User: How does a nanobody grip a helical surface where oily side chains lie among charged ones? It has to cover the former without leaving the latter stripped of water and unpaired. My target is a peptidase from Pseudomonas, possibly just one domain of it.

Target sequence: MGMNRPSQKLRQELLDMAATGDELVTEVSRIAERCDEMAAFLLRGLLGRMYDNVVQLEALAEEVRAGRIVRQSPDES

Starting nanobody: QLQLVESGGGLVQAGGSMRLSCAASGTATILAMGWHRQAPGKQRELVARIGPYGIRYDDSVKGRFTISRDNTKNTVYLQMNSLKVEDTAVYYCAAWGRYYEGGGSLVEYYWGQGTQVTVSS

Modelled complex:
Amino acid sequence: MGMNRPSQKLRQELLDMAATGDELVTEVSRIAERCDEMAAFLLRGLLGRMYDNVVQLEALAEEVRAGRIVRQSPDES
Amino acid sequence: QLQLVESGGGLVQAGGSMRLSCAASGTATILAMGWHRQAPGKQRELVARIGPYGIRYDDSVKGRFTISRDNTKNTVYLQMNSLKVEDTAVYYCAAWGRYYEGGGSLVEYYWGQGTQVTVSS
């Protein structure tokens, strides 16, 4: 009744993508701190969009963990 | 647009435990909260972060540290067990905050002032 191996791998892939996105958002935030006022404003708008993607990836990973998304076992043929 | 206030630091013997707290206030919406630390002569590094769907730990603290969030969602905690001398650092609370300005949604990373944790052998 637990998560099958393809779904376990899918969950881990989604979490790895979220972790990469989180690192990128953090680095862009550091750049924004060093920019002039207009550039910082624009970057912080982009950060909002980028962070929403990180949250969505984590939400998808939770749906896999909860069994609402399931990856089918590959064909054995 | 967020202010973060840490508490709970201090001196502890190796093998001991300590709990840090961070309360957030302000007008920004909190998207995620967490802890970073900066040991003497080193760069500030992520320790733990808690978001709406998941928790992330640095490998060096997995199994020893636990991040948790108050039911009110404006306070985050770091329970530190089995402390080692190498855990000695200034611990900074951090949060991603969303606010609106100029007709757009903006996100910024906010920092507390830090709290010293010293682990003696």

Advisor: No binding measurements enter this discussion; every structure and outcome is predicted. Numbering is sequential along each chain, with no antibody scheme. Replacements are always in the binder, and each variant is compared with the best so far, the working design.

User: In CDR3, L106 rests against target F41 and R44. What happens to binding with L106W?

Advisor: Predicted binding gets weaker, so leucine stays. No reliable bound arrangement emerges, though the indole may simply be too bulky here.

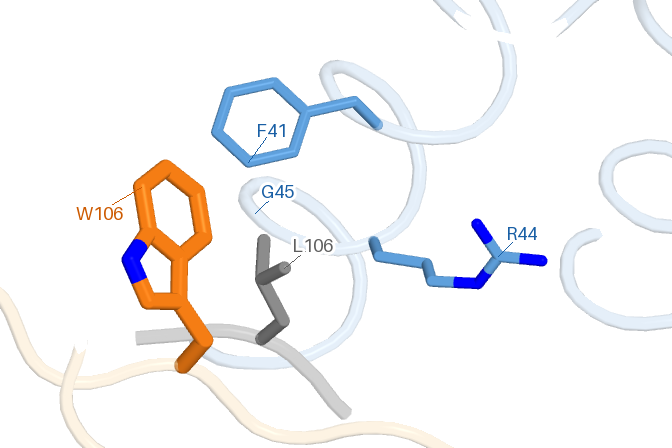
L106W beside target F41, R44 and G45, with the old side chain gray, the new one orange and target residues blue. Dashes in these pictures mark polar contacts in a single prediction; the description keeps to bonds found in a majority of the models.

User: CDR2's R49 forms a salt bridge with target D22. In CDR3, S105 grazes target R44 and G45, and E108 pairs with that arginine. Is the R49Y, S105F, E108I variant stronger than the working design?

Advisor: No, it is predicted to be far weaker, and its placement is uncertain. Trading two charge pairs for greasier side chains could be costly, but no single replacement can be blamed.

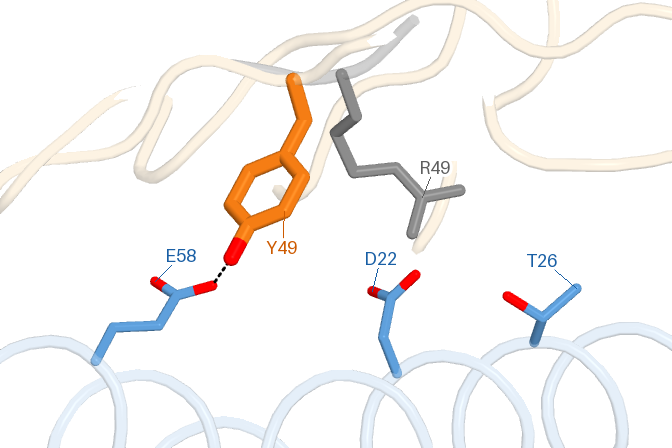
R49Y with target D22, T26 and E58.

User: R56 in CDR2 lies against target A19 and bridges to D22 and E58. Should I worry that R56Y might wreck binding?

Advisor: Yes, binding is predicted to worsen. There is no dependable pose, but a neutral ring probably cannot substitute for a positive charge between two carboxylates.

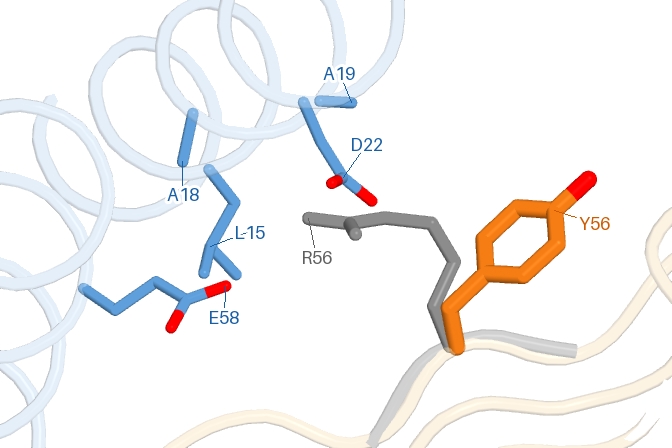
R56Y overlaid on the earlier pose, near target A19, D22 and E58.

User: CDR2's P52 brushes target V55. In CDR3, L106 meets target F41 and R44, while V107 covers target L47 and G48 and shares a backbone hydrogen bond with target R44. What happens with P52M, L106I and V107Q?

Advisor: Modelled binding weakens, with no trustworthy complex. Glutamine may be too polar for valine's patch, although the three effects cannot be separated.

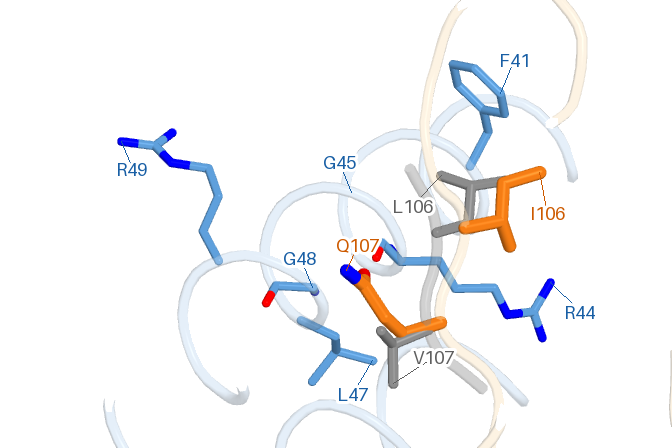
V107Q and L106I overlaid on the earlier pose, near target F41, R44, L47 and G48.

User: In CDR3, W96 spans target V25, T26, S29 and Y51, G97 has no lasting contact, and E101 skims target F41. Does combining W96L, G97A and E101G give a stronger binder?

Advisor: No, it is predicted to be equivalent and is not kept. L96 retains only target Y51, while A97 and G101 remain peripheral. New contacts may compensate: binder R56 presses on target D22, binder Y109 meets target S29, and binder W111 hydrogen-bonds to target E33.

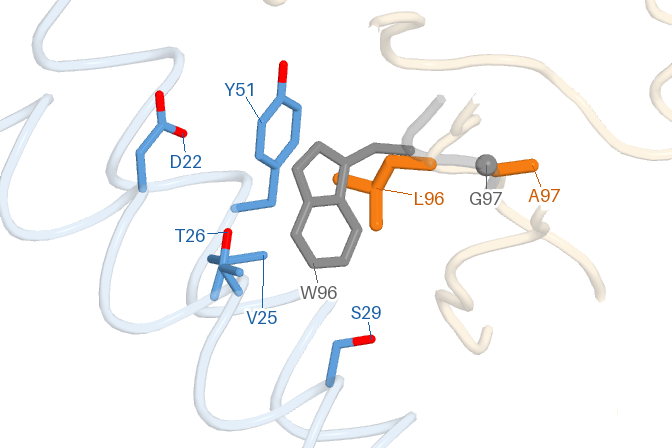
W96L and G97A with target V25, T26, S29 and Y51.

User: R49N removes the arginine at 49 that pairs with target D22. Should that worry me?

Advisor: No, it seems to leave predicted binding alone. N49 makes no steady contact, which suggests that this salt bridge adds little overall. The working design keeps arginine.

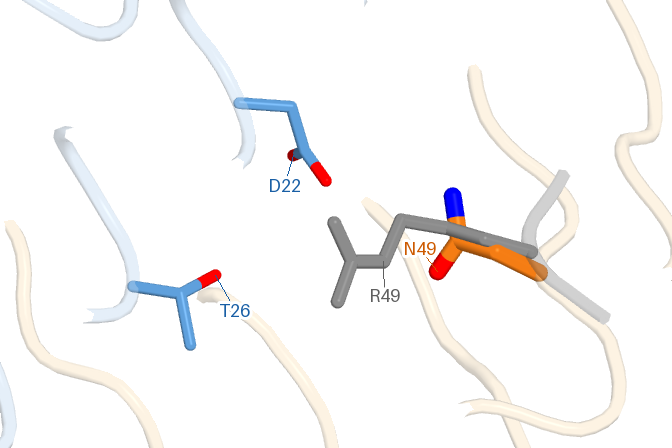
R49N with target D22 and T26.

User: G54 in CDR2 has no consistent contact with the target. What happens if we go with G54A?

Advisor: Predicted binding improves greatly, and this becomes the working design. The new methyl group rests against target E58. It probably fills a small gap, and alanine may also steady the loop by allowing fewer backbone conformations than glycine.

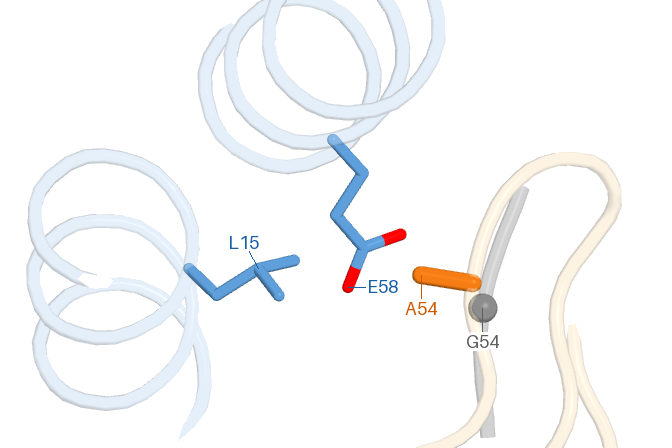
G54A with target L15 and E58.

User: Its neighbour Y53 lies across target V55, E58 and A59. Is the Y53G variant a stronger binder?

Advisor: No, it is computed to be weaker. The G53 backbone hydrogen-bonds to target E58, and binder P52 settles on target V55, but these apparently cannot make up for the surface the ring covers.

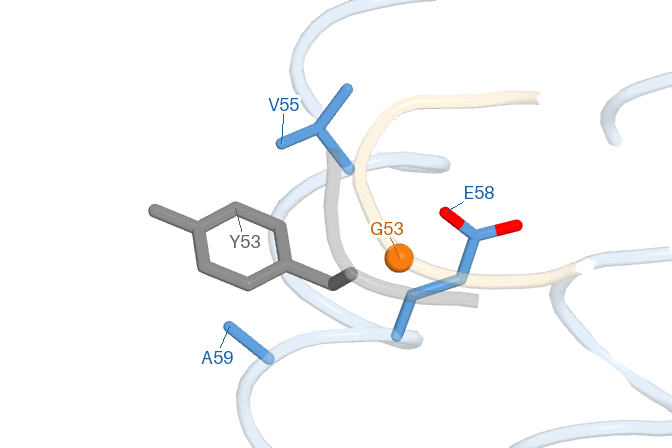
Y53G with target V55, E58 and A59.

User: R56 pairs with target D22 and E58, CDR3's R98 with target D52, and E108 with target R44. I'm worried that R56H, R98K and E108D together might wreck binding. Should I be?

Advisor: Yes, binding is predicted to worsen sharply, leaving no credible pose. All three side chains get shorter, and histidine is mostly neutral, so the salt bridges may fail. Their individual shares are unknown.

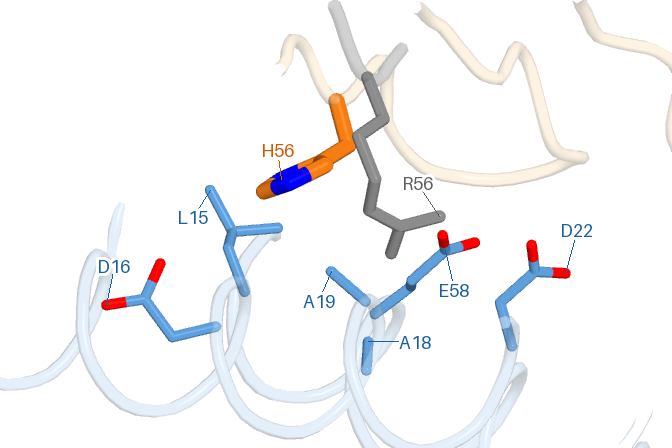
R56H with target A19, D22 and E58.

User: What happens with W96L alone, given the tryptophan's spread over target V25, T26, S29 and Y51?

Advisor: Nothing really; predicted binding is roughly unchanged, and it is not adopted. Leucine holds target V25 and Y51, while binder P52 and Y109 pick up target V55 and S29 respectively. A smaller hydrophobic residue seems sufficient.

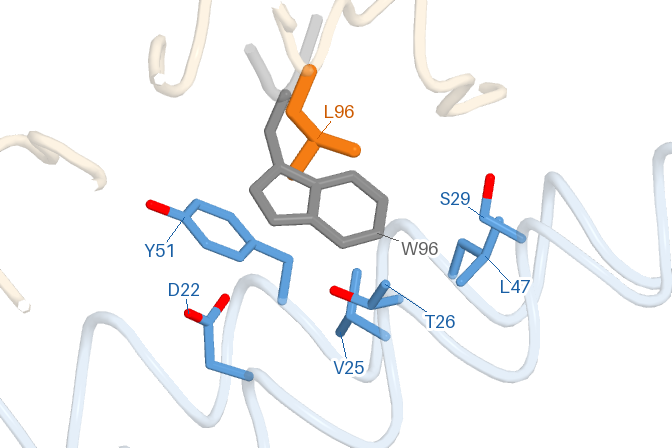
W96L with target V25, T26, S29 and Y51.

User: S105 only grazes target R44 and G45. Is the S105D variant stronger than the working design?

Advisor: Yes, it is predicted to be stronger and is carried forward alongside G54A. Aspartate still hardly touches those residues, so its own contacts do not explain the gain. Binder R98 acquires a hydrogen bond to the backbone of target G48, perhaps reflecting a better seated loop.

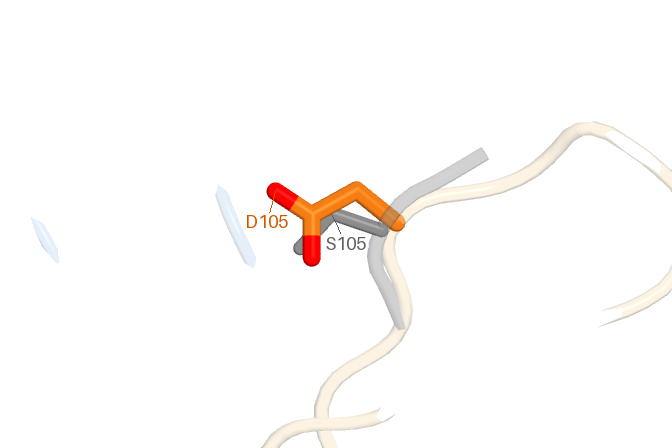
S105D, with no target residue close enough to be drawn.

User: CDR1's A28 has no stable contact, E101 skims target F41, and R56 now meets target A19, D22 and E23. Should I fear for binding with A28F, R56Y and E101V?

Advisor: Yes, it is expected to get much worse, and the binder cannot be placed reliably. Losing the arginine's salt bridges fits the earlier R56Y result, though the other replacements may contribute.

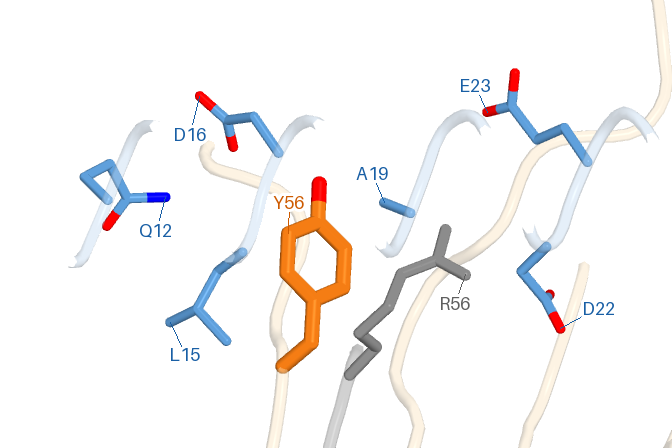
R56Y with target A19, D22 and E23.

User: R98 holds both target D52 and the backbone of target G48. What does R98P do to binding?

Advisor: Predicted binding gets far weaker, without a convincing complex. Proline can reproduce neither side-chain interaction, and its ring may also distort CDR3.

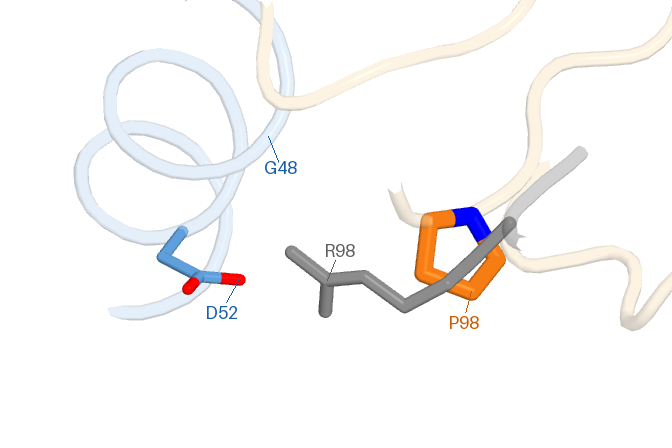
R98P overlaid on the earlier pose, near target G48 and D52.

User: W96 still covers the patch around target V25 and Y51, and E108 pairs with target R44. CDR3's Y109 touches target T26 and makes a backbone hydrogen bond with target S29. Is the W96L, E108Q, Y109L variant stronger?

Advisor: Yes, stronger in the predictions, and all three join the working design. L96 contacts target V25 and Y51, Q108 leans on target R44 without a salt bridge, and L109 fits against target T26 and S29. Binder R56 regains target E58. In the framework, binder W111 meets target R30, though binder R44 also nears that like charge. Since W96L alone is about neutral, the gain plausibly involves the other two replacements or the combination.

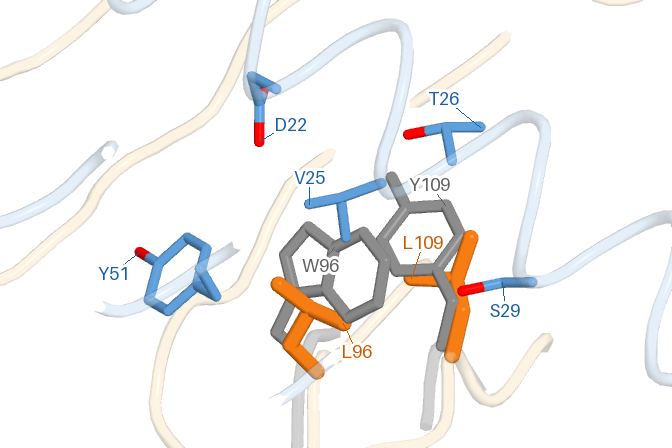
W96L and Y109L with target V25, T26, S29 and Y51.

User: A54 sits against target E58. Is there reason to worry about A54N?

Advisor: No, modelled binding stays about level, and alanine remains. Asparagine also rests on target E58, suggesting that either modest side chain supplies what glycine lacks.

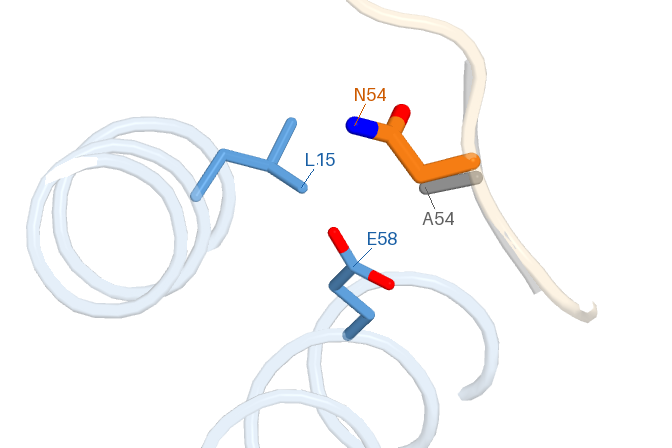
A54N with target L15 and E58.

User: CDR1's T29 lacks a steady contact, Y53 covers target V55, E58 and A59, and L109 touches target T26 and S29. What happens with T29S, Y53F and L109R?

Advisor: Computed binding gets weaker. Binder S29 stays uninvolved and F53 keeps the ring's partners, while R109 trades its packing for a hydrogen bond to target T26. Binder L31 gains a backbone hydrogen bond with target Y51, and the like-charge approach disappears, but binder R56 loses target E58 and binder W111 loses target R30. Lost packing around 109 is a plausible cause, though it is not isolated.

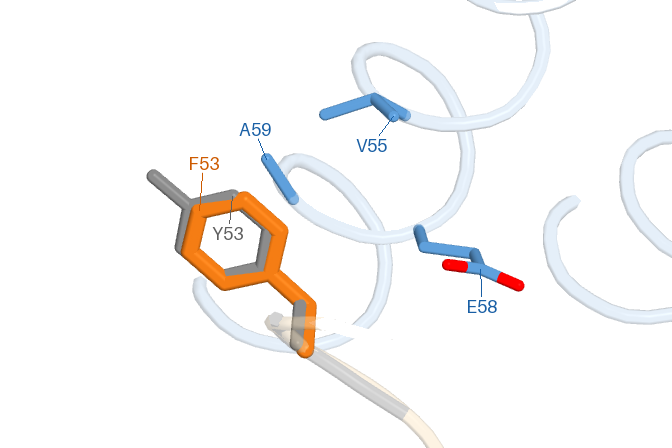
Y53F with target V55, E58 and A59.

User: R49 still pairs with target D22. Is the R49M variant a stronger binder?

Advisor: No, it is predicted to be far weaker, with no reliable pose to explain why. Asparagine is tolerated, so lost charge alone is an unlikely cause. A long nonpolar chain may sit badly beside the carboxylate.

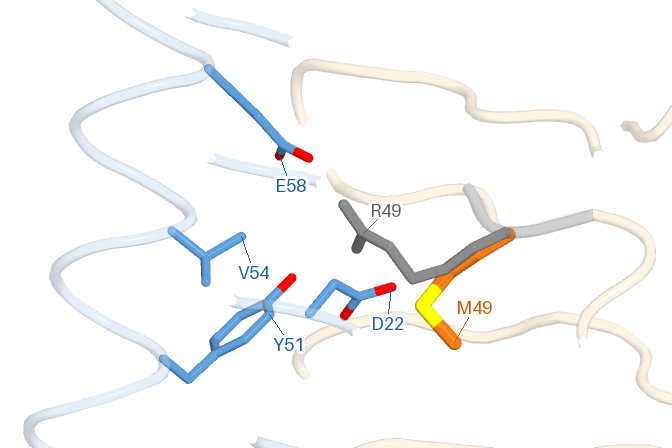
R49M overlaid on the earlier pose, near target D22, Y51, V54 and E58.

User: R49T gives up the same salt bridge with target D22. Should I be worried?

Advisor: No, predicted binding is about the same, and the working design stands. Threonine only brushes target D22. Like asparagine, it is small and polar, and may leave room for water around the acid.

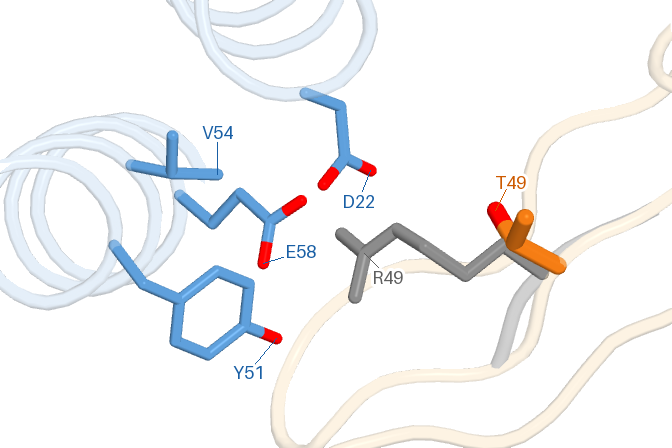
R49T with target D22, Y51, V54 and E58.

User: R49 pairs with target D22, R56 with target D22 and E58, and V107 lies along target R44, L47 and G48. What happens if we go with R49W, R56P and V107T?

Advisor: Predicted binding falls steeply, and no dependable arrangement emerges. Bulk at 49, proline in place of the charge at 56 and a hydroxyl on a nonpolar patch could each contribute.

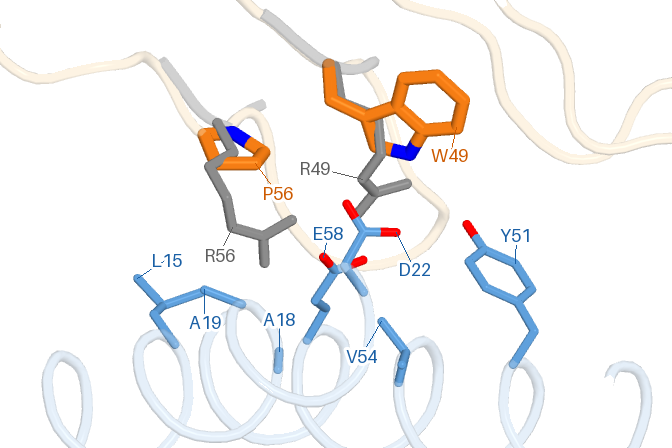
R56P and R49W overlaid on the earlier pose, near target A19, D22, Y51 and E58.

User: Which design is best overall?

Advisor: The one carrying G54A, W96L, S105D, E108Q and Y109L. It is predicted to bind far better than the start, with a confidently modelled interface.

Its sequence: QLQLVESGGGLVQAGGSMRLSCAASGTATILAMGWHRQAPGKQRELVARIGPYAIRYDDSVKGRFTISRDNTKNTVYLQMNSLKVEDTAVYYCAALGRYYEGGGDLVQLYWGQGTQVTVSS

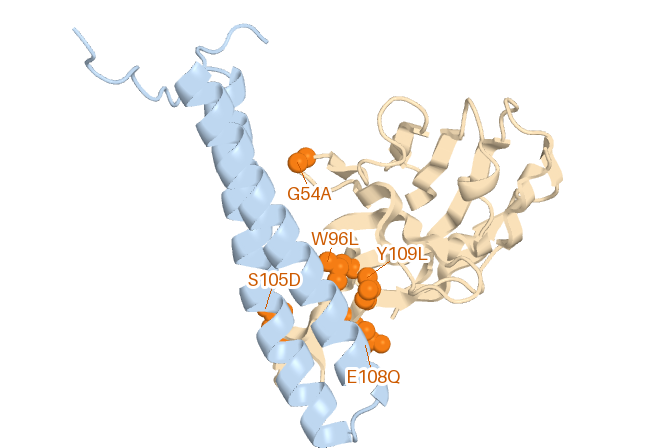
The whole final complex, with the target pale blue, the binder pale orange and side chains that differ from the start as orange spheres.

User: So what does this target want from a binder?

Advisor: The predictions favor arginine at binder 56, facing target D22 and E58, and at binder 98, reaching target D52 and the G48 backbone. In CDR2, they also favor an aromatic ring at 53 over target V55 and A59, and alanine or asparagine at 54 against target E58.

In CDR3, moderately sized hydrophobic residues appear to suit the site: leucine at 106 on target F41, valine at 107 on target L47 and G48, and leucine at 96 on target V25 and Y51, where tryptophan does about as well. Aspartate is preferred to serine at 105, while glutamine at 108 and leucine at 109 are supported only as part of a combination.

Not every salt bridge seems necessary, since binder 49 accepts asparagine or threonine as well as arginine. The predictions argue against methionine there, and against glycine at 53 or 54, tyrosine at 56, proline at 98 and tryptophan at 106.